Side-chain substitutions in a nanobody against a putative bacterial acyl-CoA thioester hydrolase

Target, a putative acyl-CoA thioester hydrolase: MNTLLIQKREEISETRVAKMVFPSTTNHYDTLFGGEALKWMDEVAYIAATRFARKQVVTISTEQVDFKRPIPSGILVELVARVVKVGRTSLKVEVDIFLEELYSDKREKAITGAFNFVAIDENKKPTPIFDDEA

Starting nanobody (VHH): ELQLVESGGGLVQAGGSLTVSCAASGFTFSNYGMGWSRQAPGKERELVAYISGGGFTNYEDTVKGRFTISRDNAKNTLYLQMNSLKPEDTAMYYCARLVLDDGLSYYWGQGTQVTVSG

Predicted structure:
Amino acid sequence: MNTLLIQKREEISETRVAKMVFPSTTNHYDTLFGGEALKWMDEVAYIAATRFARKQVVTISTEQVDFKRPIPSGILVELVARVVKVGRTSLKVEVDIFLEELYSDKREKAITGAFNFVAIDENKKPTPIFDDEA
Amino acid sequence: ELQLVESGGGLVQAGGSLTVSCAASGFTFSNYGMGWSRQAPGKERELVAYISGGGFTNYEDTVKGRFTISRDNAKNTLYLQMNSLKPEDTAMYYCARLVLDDGLSYYWGQGTQVTVSG
Repeated sequence: MNTLLIQKREEISETRVAKMVFPSTTNHYDTLFGGEALKWMDEVAYIAATRFARKQVVTISTEQVDFKRPIPSGILVELVARVVKVGRTSLKVEVDIFLEELYSDKREKAITGAFNFVAIDENKKPTPIFDDEA
Repeated sequence: ELQLVESGGGLVQAGGSLTVSCAASGFTFSNYGMGWSRQAPGKERELVAYISGGGFTNYEDTVKGRFTISRDNAKNTLYLQMNSLKPEDTAMYYCARLVLDDGLSYYWGQGTQVTVSG
């Protein structure tokens, strides 16, 4: 597998999701629940990993979640998931959450985390990301 | 020290329901994918249900629609609700933490026996 193929797979698997933070998704201090943010990050990470591998994947673990500040309601968030490491049967996906004000161009990264996945076959056994036969 | 302690197993009639649970300690529970495996006498251990830290689930075909895996990250507890139980579901049920190794490995609990009669 050459670097150009991996780079192409990374490009087509990048996943971006924009969401509004509503009062129903925040705690009593009018901020987004940390558990909800992790749920969203897990979701977009899963999508990116699936697009990269085109195989069933399972999330093994998360790491390096850096919560820089609370996320208030009434703000736009964008989640960006990118494959950053490719192993034989595994993928690491990095997810960033950017905050964006509704009526301004101001944008900043508020959260980042990494998600480890393993590709599995029909018998739930690890399988190579890249097949020798297409 | 990492510990996974299953409970809630027992004898149940075919068509009945049972919930097993797993208390986890010694690691940051929400950071890991978790699963339930089962082993019937004379058979290999098989993963029947999986749930990610964020709540995504996956099921073996033979239990889809009957079993529901869930987790409570605040209580470090994993659950398996088993409905419409069949004699074929009789097995030792193990709580599993997924481990990224040279592929996919599992950290197992001691198990809880589920026996389905009739």

The site centres on a target strand running from V57 to T62, with a helix bearing D42 nearby. The nanobody's CDR1 pairs its backbone with target I60 and T62, CDR2 reaches from target D42 to K124, and three CDR3 leucines gather around target I60. Residues are numbered sequentially along each chain, not by an antibody scheme. All structures and binding effects described here are computed, not measured. Each variant is built on and compared with the reference, the best design up to that point.

The first variant combines N31D, N58E and Y59H. In the starting design, N31 hydrogen-bonds to target T62, N58 bonds to target Q56 and K124, and Y59 grazes that same lysine. The set is predicted to weaken binding and is dropped. No reliable model of the complex emerges, so the loss cannot be traced to any one substitution.

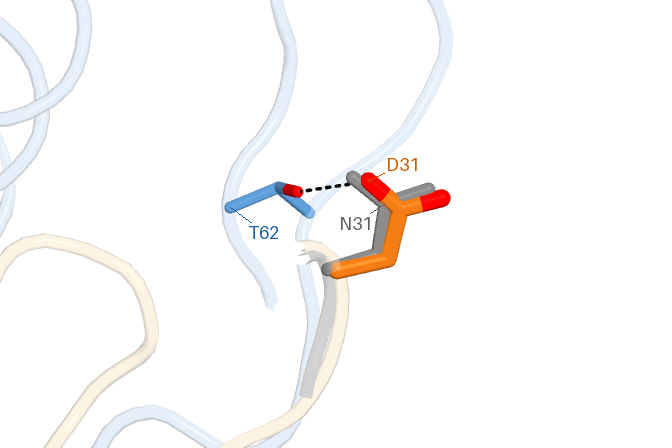
N31D beside target T62, with the old side chain in gray, the new one in orange and the target in blue. Only one of the repeated predictions is pictured each time, with dashes for its possible hydrogen bonds; some don't hold up in repeat predictions, and the text doesn't count them.

F56K replaces a CDR2 phenylalanine that lies against the acidic target residues D42 and E43. Binding is predicted to weaken, and the starting design remains the reference. A positive charge would seem to suit these neighbours, but the variant cannot be placed on the target with confidence, leaving the result unexplained.

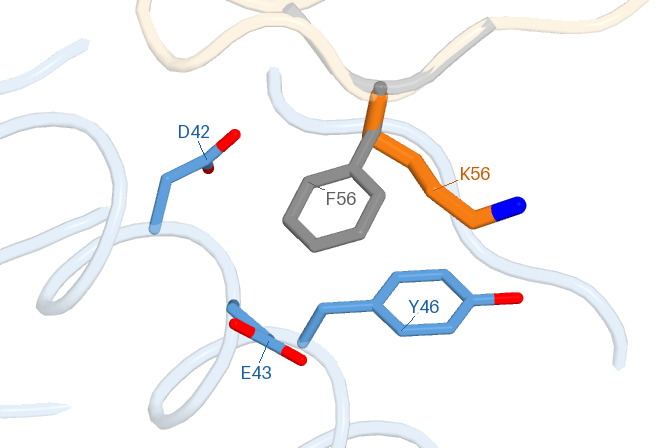
F56K with target D42, E43 and Y46.

F56R exchanges the same ring, beside target D42 and E43, for arginine. This substitution is predicted to strengthen binding and enters the reference. R56 forms a salt bridge with target D42, rests against Y46 and hydrogen-bonds to T59. Since lysine brings no such gain, the benefit probably depends on the reach and flat, multiply bonding shape of the guanidinium group as well as its charge.

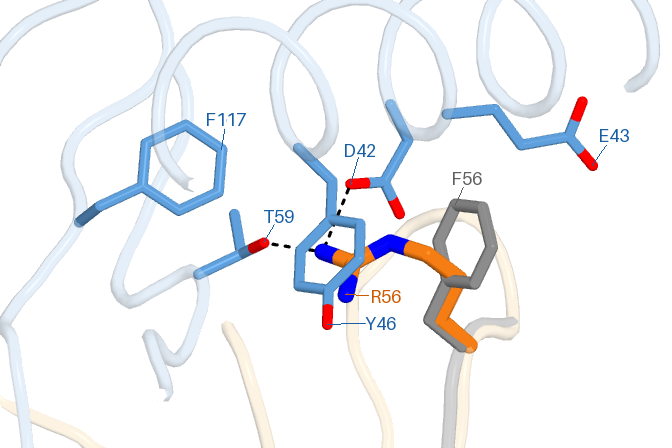
F56R among target D42, E43, Y46 and T59.

The next variant carries S30W, Y50T and N58D. S30 only brushes target L38 and T62, Y50 lies on target V58 and T59 and bonds to the latter's backbone, and N58 hydrogen-bonds to target K124. Together they are predicted to strengthen binding greatly, and all three are carried forward. W30 covers target L38, V65 and F67, T50 stays against target V58, and D58 forms a salt bridge with target K124 and a hydrogen bond with Q56. Elsewhere, binder S52 settles against target T59, while binder L98 leaves V58. Hydrophobic burial and the new charge pair are both plausible contributors, though their shares cannot be separated.

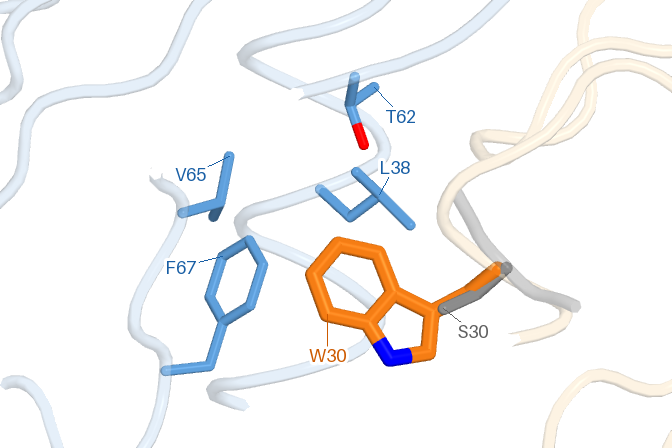
S30W with target L38, T62, V65 and F67.

G33L, T50L and G53F enlarge three small residues. G33 pairs its backbone with target I60, T50 contacts target V58, and G53 lightly touches target L38 and D42. The combination is predicted to weaken binding severely and is discarded. It has no dependable bound structure, perhaps because the added bulk keeps the two backbones apart.

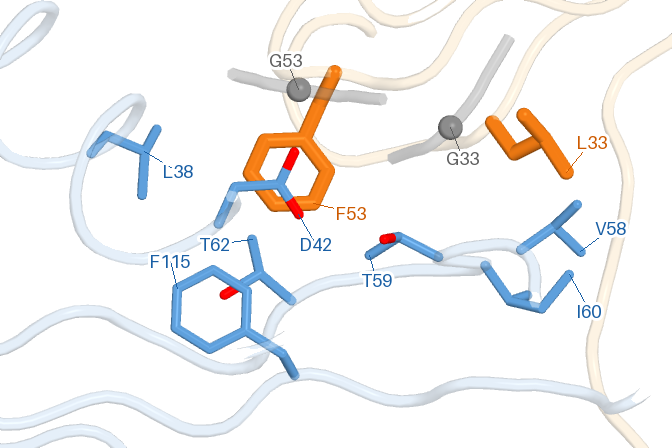
G53F and G33L with target L38, D42, I60 and T62.

L98V shortens a CDR3 leucine that rests on target I60. Predicted binding weakens sharply, so leucine stays. The model leaves the position of the nanobody uncertain, but a shorter side chain that branches close to the backbone may fit poorly against the target strand.

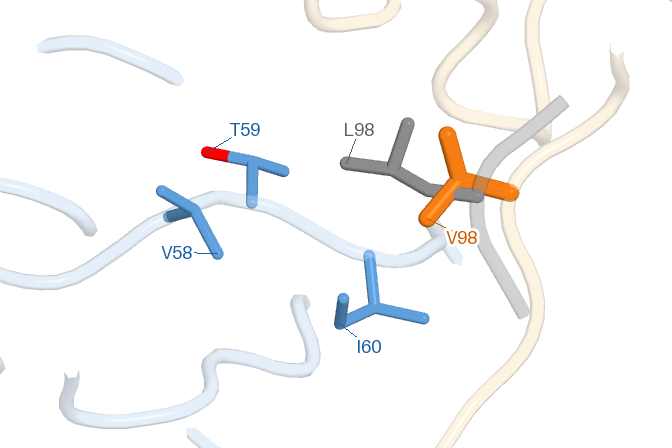
L98V beside target V58, T59 and I60.

R56K alters the arginine that engages target D42, Y46 and T59. It is predicted to weaken binding and is not kept. Lysine still lies against Y46 but makes neither the salt bridge nor the hydrogen bond, again suggesting that positive charge alone is insufficient here.

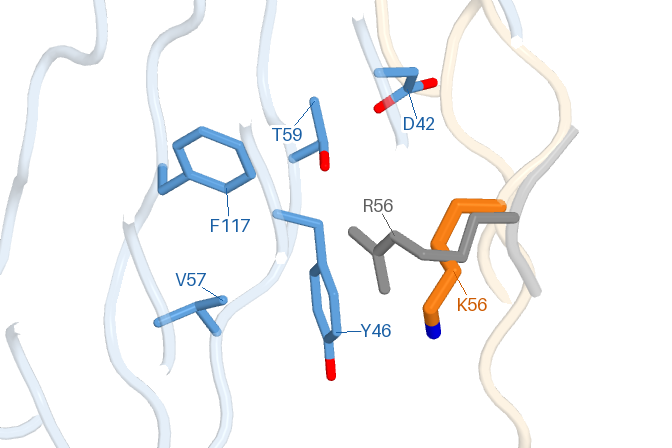
R56K with target D42, Y46 and T59.

W30I puts a smaller hydrophobic residue in place of the tryptophan spanning target L38, V65 and F67. Predicted binding is essentially unchanged, and the reference retains W30. Of these target residues, isoleucine reaches only L38, which suggests that the ring's wider coverage is dispensable.

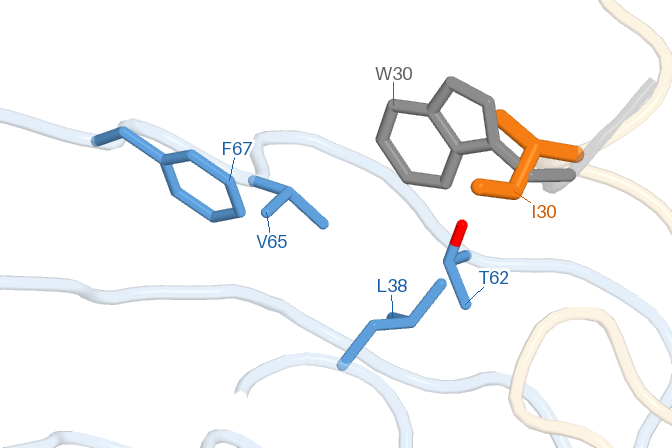
W30I with target L38, V65 and F67.

W30D, G54R and L104W alter all three CDRs at once. W30 sits on the hydrophobic patch at target L38, the G54 backbone hydrogen-bonds to target D42, and L104 contacts target I60 and P126. The variant is predicted to weaken binding greatly and is set aside. D30 has no lasting contact, and binder N31 loses a hydrogen bond to target T62. R54 lies against target L38, K39 and D42 without the former backbone bond. W104 spreads across target V58, I60, V118, I120 and P126, and the binder's G103 backbone gains a bond to target T89. The losses in CDR1 and CDR2 may outweigh the broader CDR3 contact, although no substitution is tested alone.

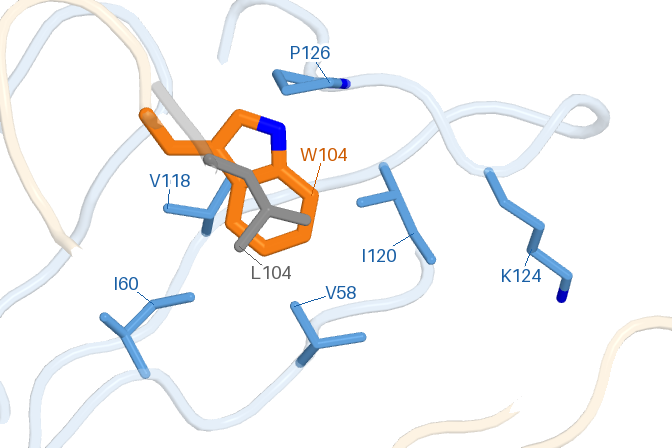
L104W among target V58, I60, V118, I120 and P126.

R56Y places an aromatic ring where arginine meets target D42, Y46 and T59. A large weakening of binding is predicted, and arginine is retained. Tyrosine preserves only the contact with Y46, and binder W30 also slips off target V65. Packing against Y46 apparently cannot make up for the lost polar bonds.

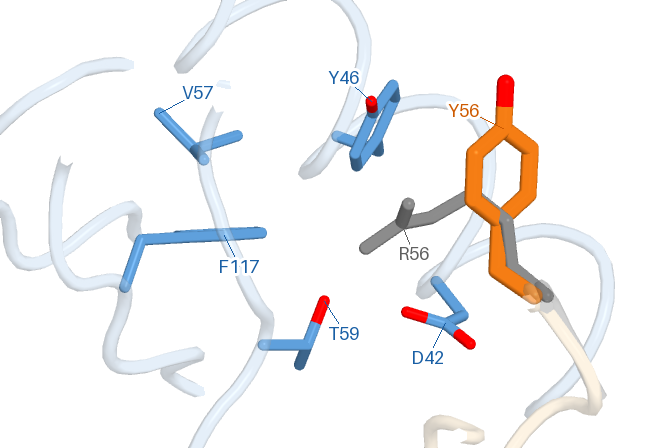
R56Y with target D42, Y46 and T59.

Another variant joins G33H, R56L and G103V. G33 bonds to the backbone of target I60, R56 holds the salt bridge to target D42, and G103 skims target T89, V118 and P126. These changes are predicted to weaken binding severely, and none is adopted. With no trustworthy arrangement of the complex, crowding at either glycine and loss of the arginine's bonds all remain possible causes.

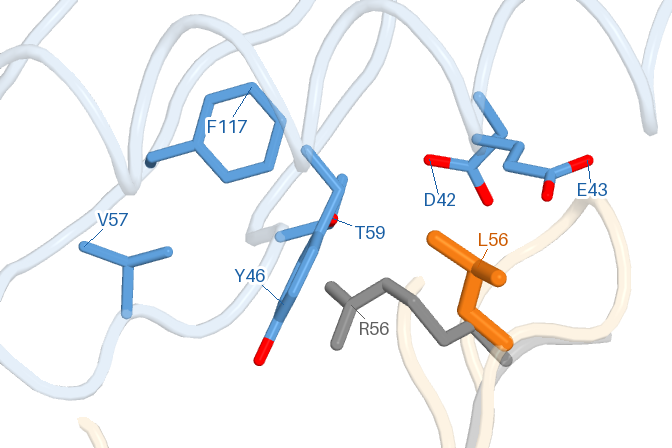
R56L with target D42, E43, Y46 and T59.

R56S cuts back the side chain that reaches target D42, Y46 and T59. The prediction is weaker binding, so the reference stands. Serine scarcely reaches D42, and binder T50 loses its contact with target V58. Although polar, serine is probably too short to replace the arginine's bonds.

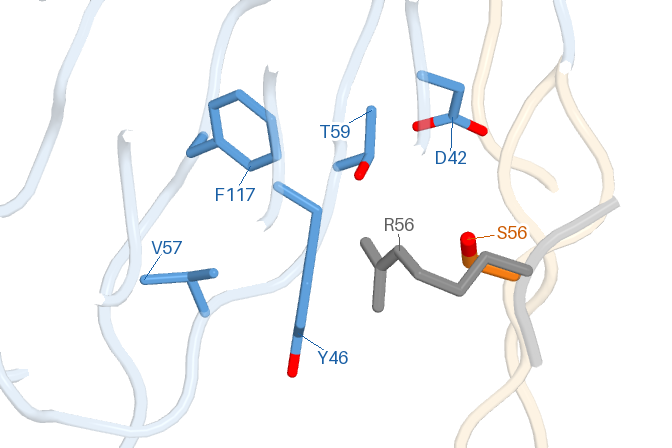
R56S with target D42, Y46 and T59.

N31M changes a CDR1 residue that hydrogen-bonds to target T62 through both backbone and side chain. Binding is predicted to stay about the same, and N31 is left in place. Methionine keeps only the backbone bond, implying that the asparagine side chain adds little.

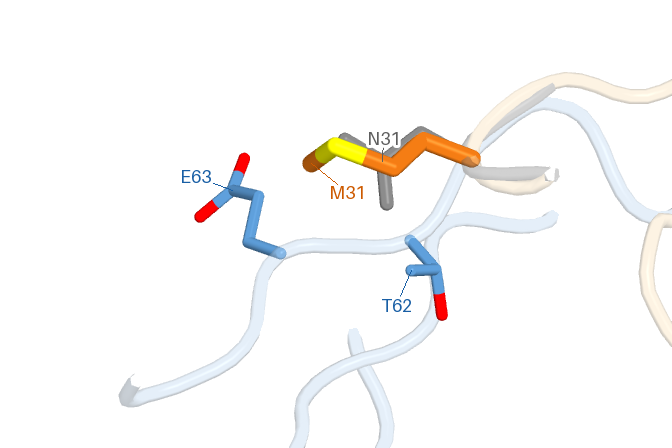
N31M beside target T62 and E63.

L100V trims the CDR3 leucine lying on target I60 and N116. It is predicted to weaken binding greatly and is rejected. Valine still touches I60 but meets target V118 instead of N116. Leucine's longer reach may matter, though this modest shift in contacts does not fully explain so large an effect.

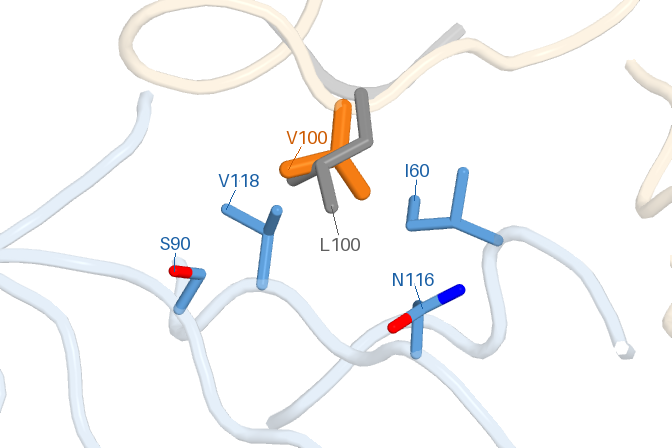
L100V with target I60, S90, N116 and V118.

G53P introduces a ring at a CDR2 glycine that makes only glancing contact with target L38 and D42. The substitution is predicted to strengthen binding, and this variant becomes the reference. Proline nestles against target L38, T59 and T62. It probably fills a small space between helix and strand, and may also stiffen the loop in its bound shape.

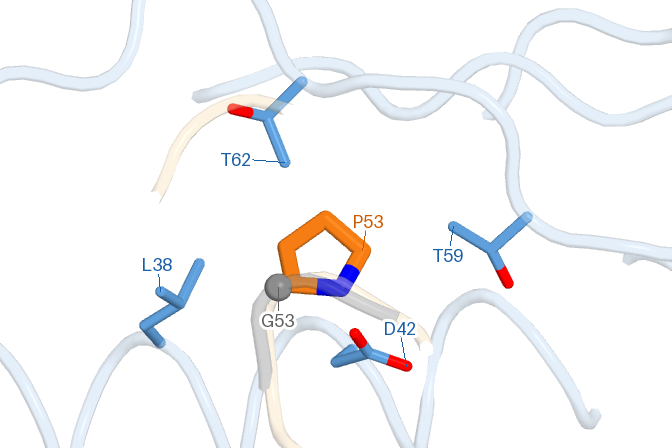
G53P among target L38, D42, T59 and T62.

L98T puts a small polar residue in place of the leucine on target I60. Predicted binding weakens, and L98 is kept. Threonine still touches I60 and hydrogen-bonds to its backbone, while binder D102 gains bonds to target T89 and S90 and binder L104 reaches target V58. These added contacts do not account for the result. Threonine shares valine's short, branched shape, so both outcomes at this position point to a better fit for leucine.

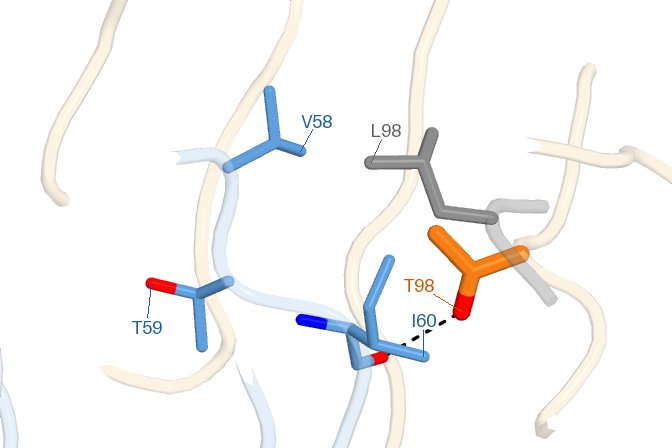
L98T beside target V58, T59 and I60.

S52P, P53A and G103P are made together. S52 hydrogen-bonds to target D42 and touches T59, P53 sits against target L38, T59 and T62, and G103 lies at the fringe of the interface. The trio is predicted to weaken binding sharply and is not carried forward. No bound arrangement is well supported. Losing the serine hydroxyl, removing the ring at 53 or constraining the loops with new prolines could each contribute.

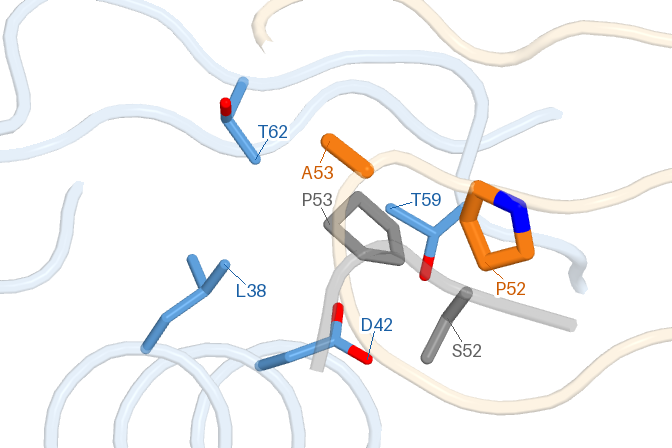
P53A and S52P with target L38, D42, T59 and T62.

S52R brings a long, positive side chain to the position where serine contacts target D42 and T59. Binding is predicted to weaken greatly, and serine remains. The complex cannot be modelled reliably, but the position is probably too confined for arginine, despite the nearby negative charge.

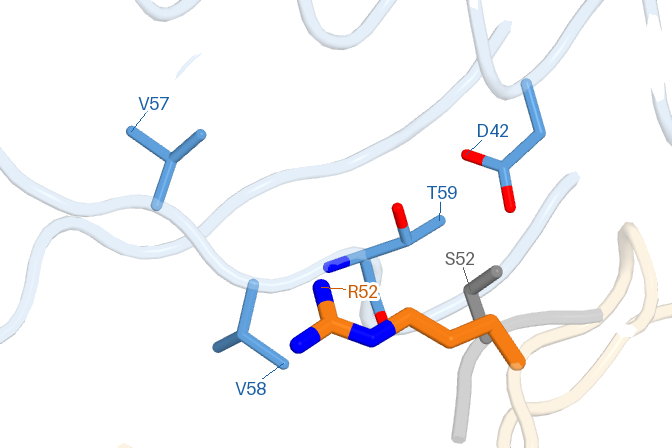
S52R with target D42, V57, V58 and T59.

The best design overall carries S30W, Y50T, G53P, F56R and N58D. It is predicted to bind far more strongly than the starting nanobody, and its interface is modelled with confidence.

Final nanobody: ELQLVESGGGLVQAGGSLTVSCAASGFTFWNYGMGWSRQAPGKERELVATISPGGRTDYEDTVKGRFTISRDNAKNTLYLQMNSLKPEDTAMYYCARLVLDDGLSYYWGQGTQVTVSG

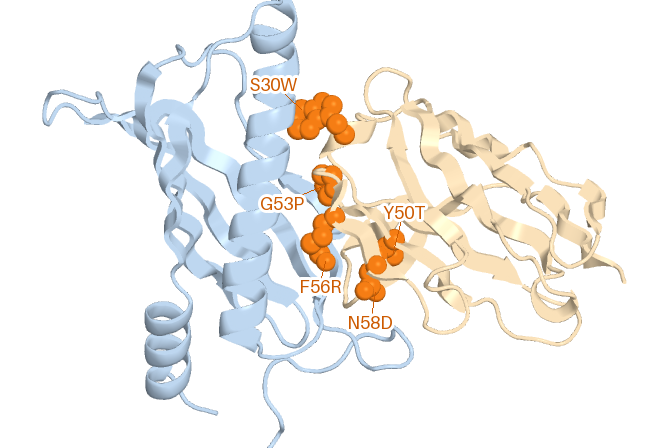
The final complex, with the target in pale blue, the binder in pale orange and side chains that differ from the start as orange spheres.

The predictions favor a binder that pairs its backbone with target T62 and I60 through positions 31 and 33, and covers I60 with leucines at 98 and 100. In CDR2, they favor serine at 52 and the glycine backbone at 54 as partners for target D42, with a compact proline between them. Arginine is the best residue tried at 56. It retains its contacts with target Y46 and T59 in the final model, although the salt bridge to D42 seen earlier is absent there. A hydrophobic residue at 30 against target L38, threonine at 50 and aspartate at 58 opposite target K124 are favored as a group. Position 30 accepts isoleucine as well as tryptophan, and 31 tolerates methionine.

The predictions disfavor short, branched residues at binder positions 98 and 100, arginine at 52, and lysine, serine or an aromatic ring at 56. Replacing the glycines at 33, 54 and 103 also looks unfavorable, though that evidence comes only from variants with several substitutions. Extra contacts or a complementary charge do not by themselves improve predicted binding, which appears to depend on side chains whose length and shape fit around the target strand.